# Side-chain swaps in a nanobody against a Clostridium DUF1828 protein

The target was a DUF1828 domain-containing protein from Clostridium, possibly a single domain of it.

Target sequence: MEIKFNGQNCNIIFSKYENGNTEFKIYDENGKAILSPTVDIGYKMNKEYVTLKNRDMTDSLGKELQEAGVLLKKMDSVTLEHSGALSIYILTDKARENL

Starting nanobody binder, numbered sequentially rather than by an antibody scheme: QVQLQESGGGLVQAGGSLTLSCAVSGLTFSIGNAGWFRQAPGKEREFVAAISWFGVVAYYTDSVKGRFTISRDNAKNTVFLQMNSLKPEDTAVYYCAALLPRHSIFSVKAKDYDYWGQGTQVTVSS

Predicted starting complex, target first:
């Protein structure tokens, strides 16, 4: 999936964690990995949901990915034993075509 | 401040279905993560299912996967456990448990839950 991210042309590649939860990574136009924004919470979710690593209360990553057409909106939050609150987003219809 | 009351328990034949409800009341009407636990006579209380604050994450103990569904309706302040394909081994007192939203850890451990209902008996005959 091609997107604009931080003013750059980037590609998003979707995959799955071992438990089947959705993962994606962002690559630059040269195929270099820029960011791995998702985390696996260890609990199975439907494939249209992703959890962002953004546990430091900065919402800029989620907002940028919404503007890029990857994330539709924040749907939930979970706190895990070894982490702060993590935001769960639903993917856009366009992003879900890549699952 | 938060009170939980289970309902919907009873006697059912093996293969049957029940829906448990957990009504949330008190001065604070909102709860965060919630779960269901059960305790059979002579056994330790065991985890059944947990659900996140807005219902996006649900997790089940292996013995109930595919048969039980946890859900919630935040507008009605109610948590549900749909129990299908019931077995005699499901016989227990079922407890609803919850946390307040601010510090709501998502957990399978009974010790992590602050609020508990009084329980509802589920009996599955063979």
């Amino acid at each position: 999936m091609e997107i604009k991210f931080n003013g750059q042309n980037c590609n998003i590649i979707f995959s799955k964690y071992e438990n089947g939860n959705t993962e994606f990574k962002i690559y630059d136009e040269n195929g270099k990995a820029i960011l791995s924004p998702t985390v696996d919470i260890g609990y199975k979710m439907n494939k249209e949901y992703v959890t962002l690593k953004n546990r430091d209360m900065t919402d800029s990553l989620g907002k940028e990915l919404q503007e890029a057409g990857v994330l539709l909106k924040k749907m939930d939050s979970v706190t895990l034993e070894h982490s702060g609150a993590l935001s769960i987003y639903i993917l856009t219809d366009k992003a879900r075509e890549n699952l | 401040q938060v009170q939980l009351q289970e309902s919907g328990g009873g006697l059912v034949q093996a293969g049957g279905s029940l829906t448990l409800s957990c009504a949330v009341s008190g001065l604070t009407f909102s709860i965060g993560n919630a779960g269901w636990f059960r305790q059979a006579p002579g056994k330790e209380r065991e985890f059944v299912a947990a659900i996140s604050w807005f219902g996006v994450v649900a997790y089940y103990t292996d013995s109930v996967k595919g048969r039980f569904t946890i859900s919630r309706d935040n507008a009605k302040n109610t948590v549900f456990l749909q129990m299908n394909s019931l077995k005699p081994e499901d016989t227990a007192v079922y407890y609803c448990a919850a946390l307040l939203p601010r510090h709501s850890i998502f957990s399978v451990k009974a010790k992590d839950y602050d609020y508990w209902g009084q329980g509802t008996q589920v009996t599955v005959s063979s």

All structures and binding changes were computed, and none was measured in the lab.

## 1. A58S and I105M

In the binder, A58 of CDR2 grazed target K44, and I105 of CDR3 lay against target L80 and E81. The A58S/I105M mutant was predicted to bind far more weakly than the template (the best design so far, here the starting one). It could not be placed reliably, leaving the responsible swap unknown.

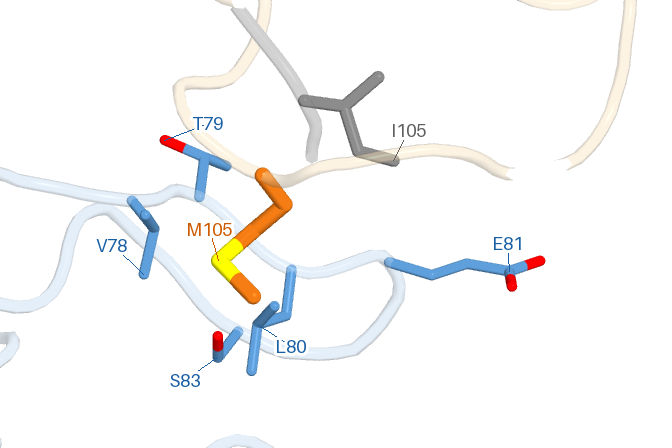
I105M overlaid on the template pose near target L80 and E81, with the old side chain gray, the new one orange and target residues blue. The close-ups each come from a single predicted structure, whose polar contacts are dashed; the discussion ignores those that don't recur across predictions.

## 2. S104A and F106Y

In CDR3, S104 brushed target T79, while F106 rested on target Y43 and V78 and hydrogen-bonded backbone to backbone with T79. For S104A/F106Y, predicted binding was much lower. No dependable pose emerged. An added hydroxyl might suit this largely nonpolar patch poorly, but F106Y was not tested alone.

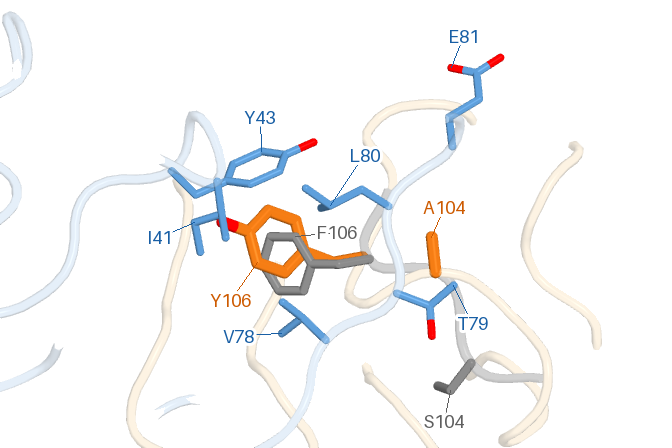
S104A and F106Y overlaid on the template pose near target Y43, V78 and T79.

## 3. G55P

G55 of CDR2 made a backbone hydrogen bond to target D76. G55P greatly diminished modelled binding, and the mutant's placement was uncertain. Proline lacks an amide hydrogen and restricts the backbone, either of which could have disrupted this contact.

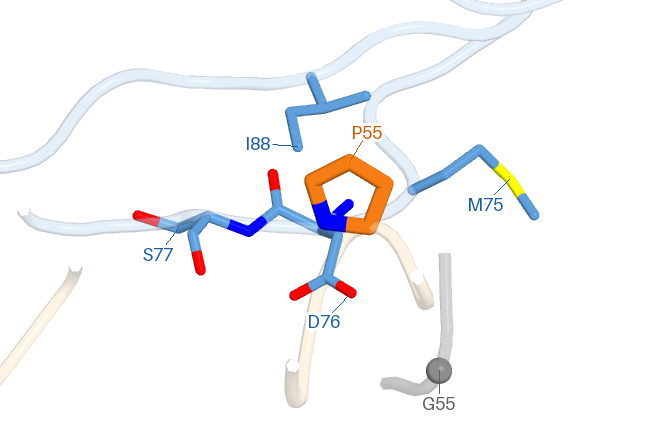
G55P overlaid on the template pose near target D76.

## 4. F106D and S107D

Binder F106 covered target Y43 and V78, and its neighbor S107 grazed Y43. Carrying F106D and S107D, the mutant was predicted to be a far weaker binder. No convincing complex was found. Losing the ring and adding negative charge near target E81 were both plausible causes.

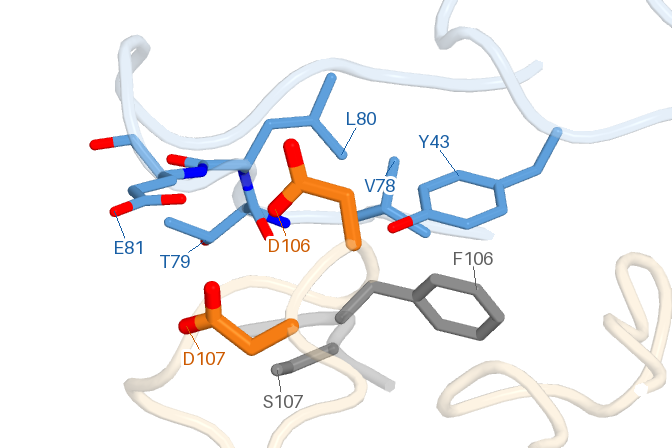
F106D and S107D overlaid on the template pose near target Y43, V78 and E81.

## 5. G55S and V108P

Binder G55 bonded to target D76, and V108 of CDR3 lightly touched target Y43. Against the template, G55S/V108P was expected to bind more weakly. Its pose was unresolved, and either swap could have altered a loop's shape.

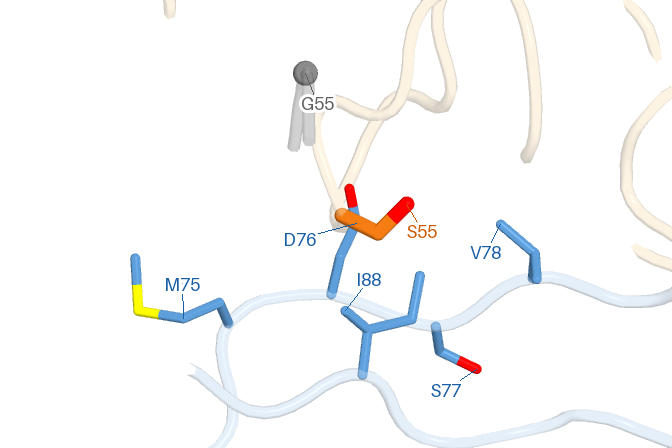
G55S overlaid on the template pose near target D76.

## 6. G55R and Y59S

In CDR2, G55 bonded to target D76 and Y59 leaned on target Y43. For G55R/Y59S, computed binding was much lower, with no trustworthy pose. Any attraction between arginine and D76 apparently failed to offset losing the glycine, the aromatic contact or both.

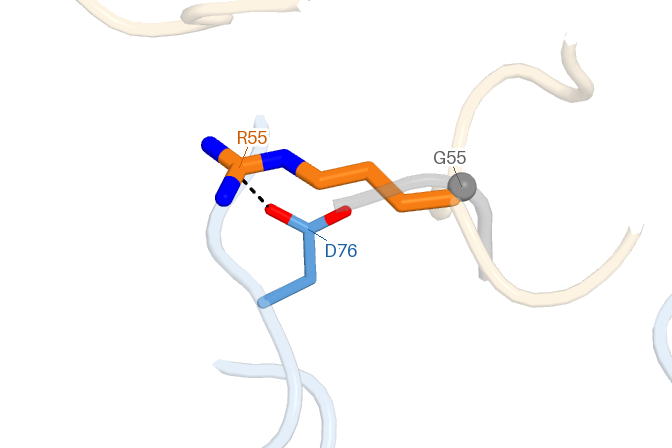
G55R beside target D76.

## 7. S104N and I105L

Binder S104 only skimmed target T79, while I105 contacted target L80 and E81. Together, S104N and I105L enhanced predicted binding, and the mutant became the template. N104 hydrogen-bonded to the backbone of target S77 and paired backbone to backbone with T79, while L105 settled against T79 and L80. CDR3 may have fitted this stretch more closely, though neither swap was isolated.

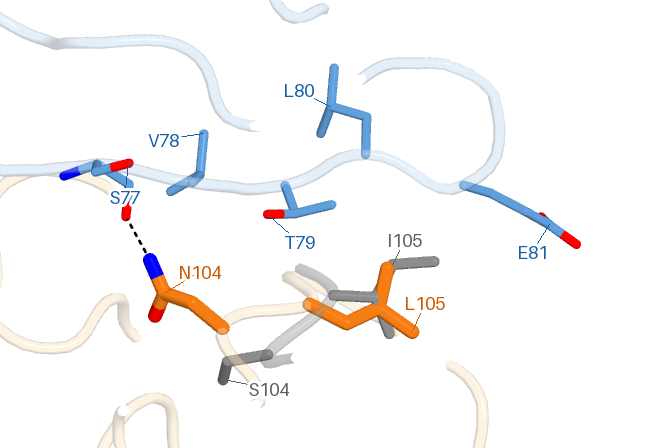
S104N and I105L beside target S77, T79 and L80.

## 8. G55S and Y59F

Binder G55 supplied a backbone bond to target D76, and Y59 met target Y43. Carrying G55S and Y59F, the mutant was modelled as a far weaker binder and lacked a reliable pose. Phenylalanine preserved the ring, so suspicion fell on G55S, although the lost hydroxyl may also have mattered.

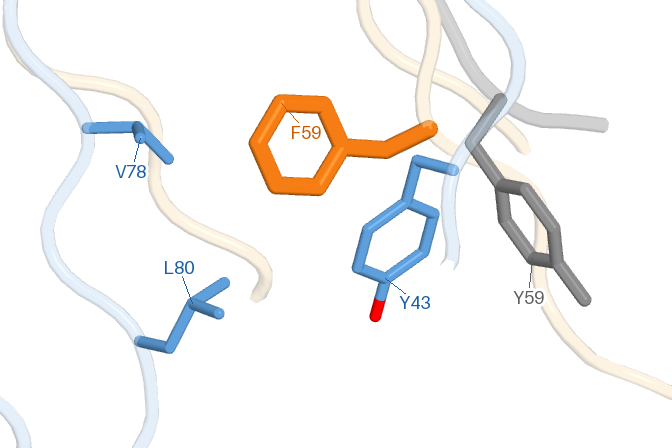
Y59F beside target Y43, V78 and L80.

## 9. W53K

W53 of CDR2 made only marginal contact with target D76. The W53K mutant was predicted to bind more tightly and became the template. K53 remained just as marginal, so contacts did not explain the gain. Longer-range attraction to the acidic D76 was one possibility.

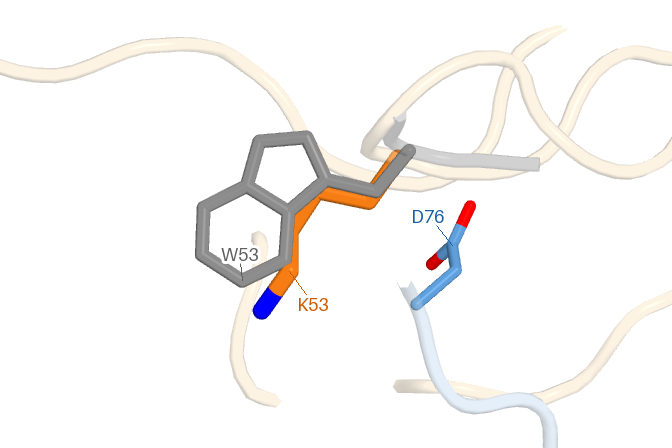
W53K beside target D76.

## 10. K53E and A58Y

Binder K53 and A58 lightly touched target D76 and K44, respectively. For K53E/A58Y, expected binding was much lower, and the placement was unreliable. Repulsion between glutamate and D76 would fit the W53K result, but the bulky tyrosine could also have been responsible.

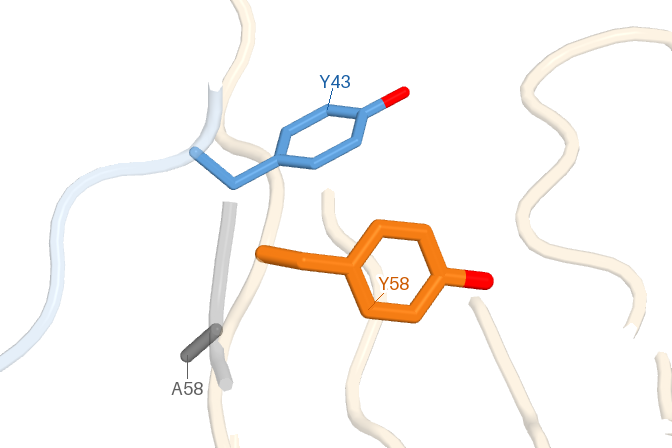
A58Y overlaid on the template pose near target Y43.

## 11. F54W and V108F

F54 of CDR2 lay against target D76 and bonded to it through the backbone, while binder V108 grazed target Y43. F54W and V108F together sharply diminished computed binding. Yet W54 kept the D76 contacts and reached target M75, and F108 rested on Y43. The added contacts did not account for the loss.

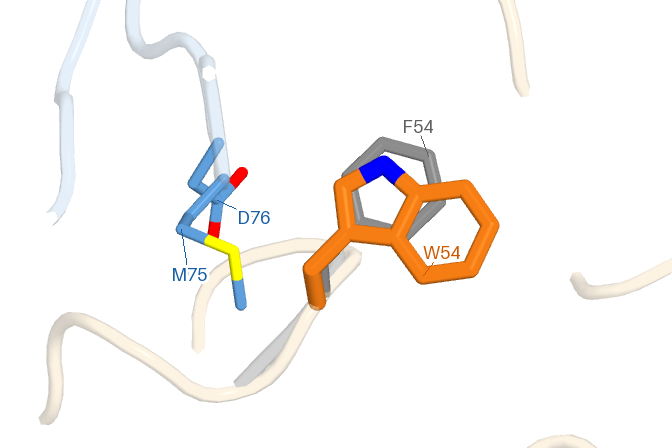
F54W beside target M75 and D76.

## 12. L99I and N104G

In CDR3, L99 had no persistent target contact, while N104 hydrogen-bonded to target S77, touched V78 and paired with the T79 backbone. Carrying L99I and N104G, the mutant was predicted to bind about as well as the template, which was retained. I99 also lacked steady contact, and G104 kept only the T79 pairing, suggesting that the backbone mattered more than the side chain here.

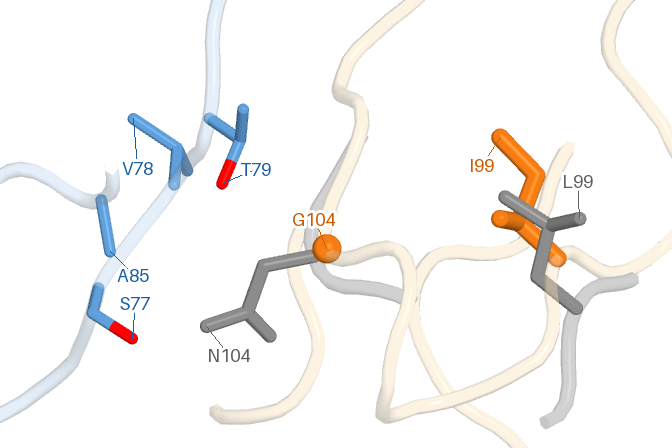
L99I and N104G, with target S77, V78 and T79.

## 13. V57A

V57 of CDR2 nestled against target I41, Y43 and M45. The V57A mutant was predicted to bind far more weakly than the template and had no dependable pose. Alanine was probably too small to fill this hydrophobic site.

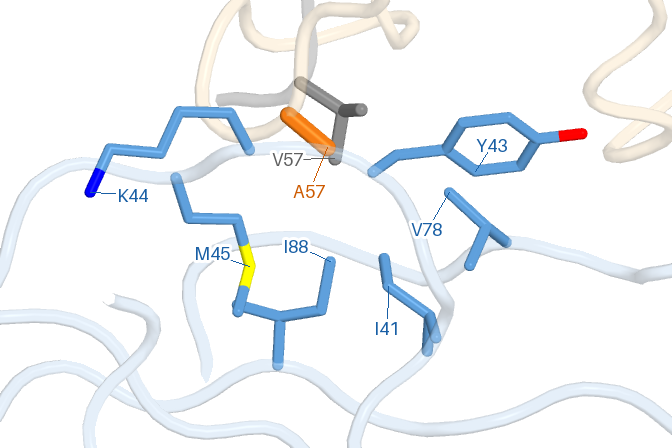
V57A beside target I41, Y43 and M45.

## 14. G55N and V56I

Binder G55 and V56 both made backbone bonds to target D76, and V56 also pressed against target Y49, M75 and D76. For G55N/V56I, modelled binding was much lower, and the pose was uncertain. Earlier losses on replacing G55 implicated that swap, though isoleucine might also have crowded its site.

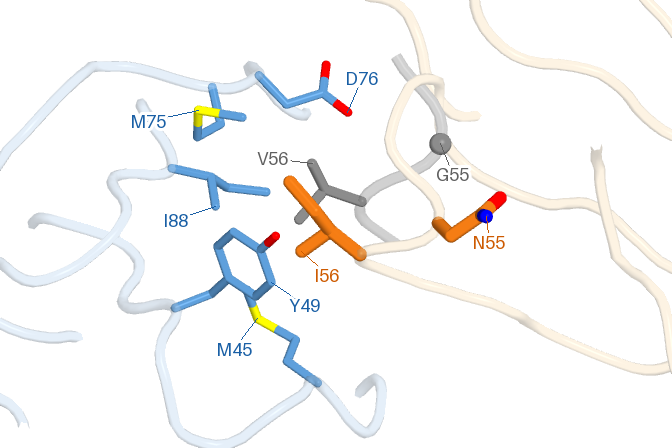
G55N and V56I beside target Y49, M75 and D76.

## 15. G55Y

Binder G55, with its backbone bond to target D76, was swapped alone. G55Y diminished predicted binding. Y55 merely brushed D76, and the bond was gone. Together with the other swaps here, this suggested that the loop needed glycine's conformational freedom or small size.

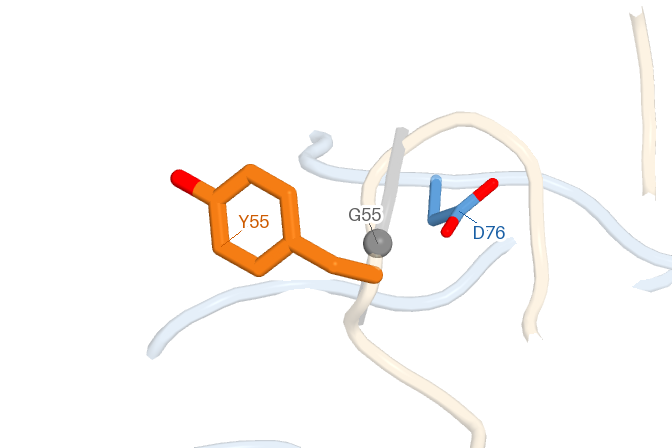
G55Y beside target D76.

## 16. F54A and P101R

Binder F54 touched and bonded to target D76, whereas P101 of CDR3 had no lasting target contact. Carrying F54A and P101R, the mutant was expected to be a weaker binder. A54 preserved the D76 contacts, and R101 made no steady contact. However, binder G55 lost its bond to D76, and binder N104 its bond to target S77, suggesting that one or both swaps had shifted the loops.

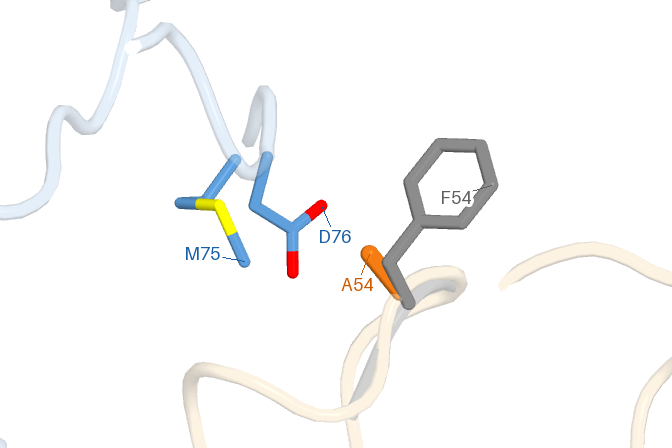
F54A beside target M75 and D76.

## 17. F54G and D112H

Binder F54 engaged target D76 through packing and a backbone bond, while D112 of CDR3 had no stable target contact. The F54G/D112H mutant was predicted to bind more tightly and became the template. G54 kept the backbone bond, and H112 lay against target E81 and hydrogen-bonded to it. Replacing an acid with a hydrogen-bond donor near E81 plausibly helped, as might a more flexible CDR2, but the effects were not separated.

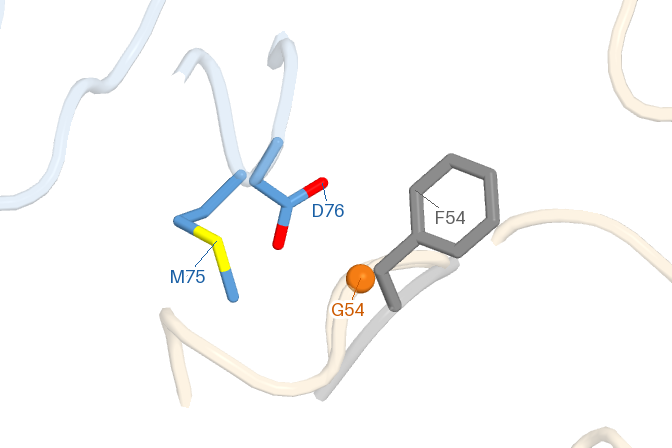
F54G beside target M75 and D76.

## 18. S52N and G54Y

In CDR2, S52 hydrogen-bonded to target D76, as did the backbone of G54. For S52N/G54Y, computed binding was much lower, with no credible pose. Because earlier templates had accommodated a ring at 54, disruption of the S52 bond was a reasonable but unproven explanation.

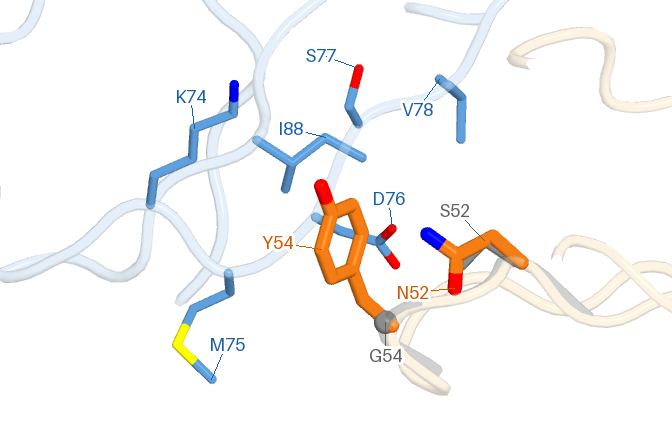
S52N and G54Y overlaid on the template pose near target M75, D76 and S77.

## 19. V57F

Binder V57 occupied the site formed by target I41, Y43 and M45. V57F diminished predicted binding. F57 nevertheless kept those contacts and reached target V78 and I88, while binder N104 gained a hydrogen bond to target T79. Contacts alone did not explain the loss, but alongside V57A it suggested a site sized for valine.

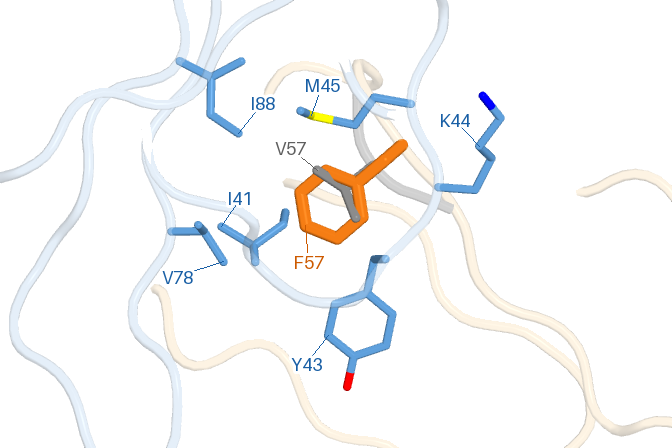
V57F beside target I41, Y43, M45, V78 and I88.

## The final design

The best design was mutant 17, carrying W53K, F54G, S104N, I105L and D112H. It was predicted to bind far better than the starting nanobody, with moderate confidence in the modelled interface.

Final sequence: QVQLQESGGGLVQAGGSLTLSCAVSGLTFSIGNAGWFRQAPGKEREFVAAISKGGVVAYYTDSVKGRFTISRDNAKNTVFLQMNSLKPEDTAVYYCAALLPRHNLFSVKAKHYDYWGQGTQVTVSS

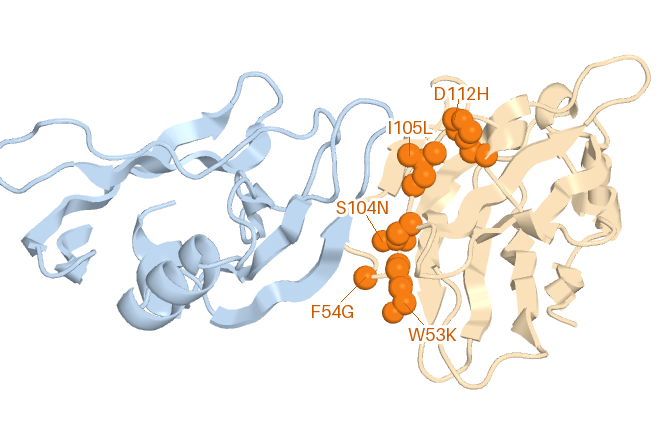
The final complex, with the target pale blue, the binder pale orange and side chains that differ from the start as orange spheres.

## What the target wants from a binder

The predictions favored a CDR2 that surrounded target D76 with hydrogen bonds, from S52 and the backbones of G54, G55 and V56. Every mutant that replaced binder G55 fared worse, and lysine was preferred to tryptophan at 53. Hydrophobic contact came from binder V56 on target Y49 and M75, V57 on target I41, Y43 and M45, and Y59 on target Y43. At 57, valine beat both a smaller and a larger side chain.

In CDR3, the favored design paired the backbones of N104 and F106 with target T79, although the side chain at 104 appeared dispensable. It placed phenylalanine at 106 against target Y43 and V78, and leucine at 105 along target T79, L80 and E81. Binder K109 formed a salt bridge with E81, and H112 added a hydrogen bond.

The predictions argued against replacing G55 or resizing V57 and, less firmly because those swaps came in pairs, against altering F106 or placing acids near target D76 and E81. Larger aromatic residues that added contacts did not improve predicted binding.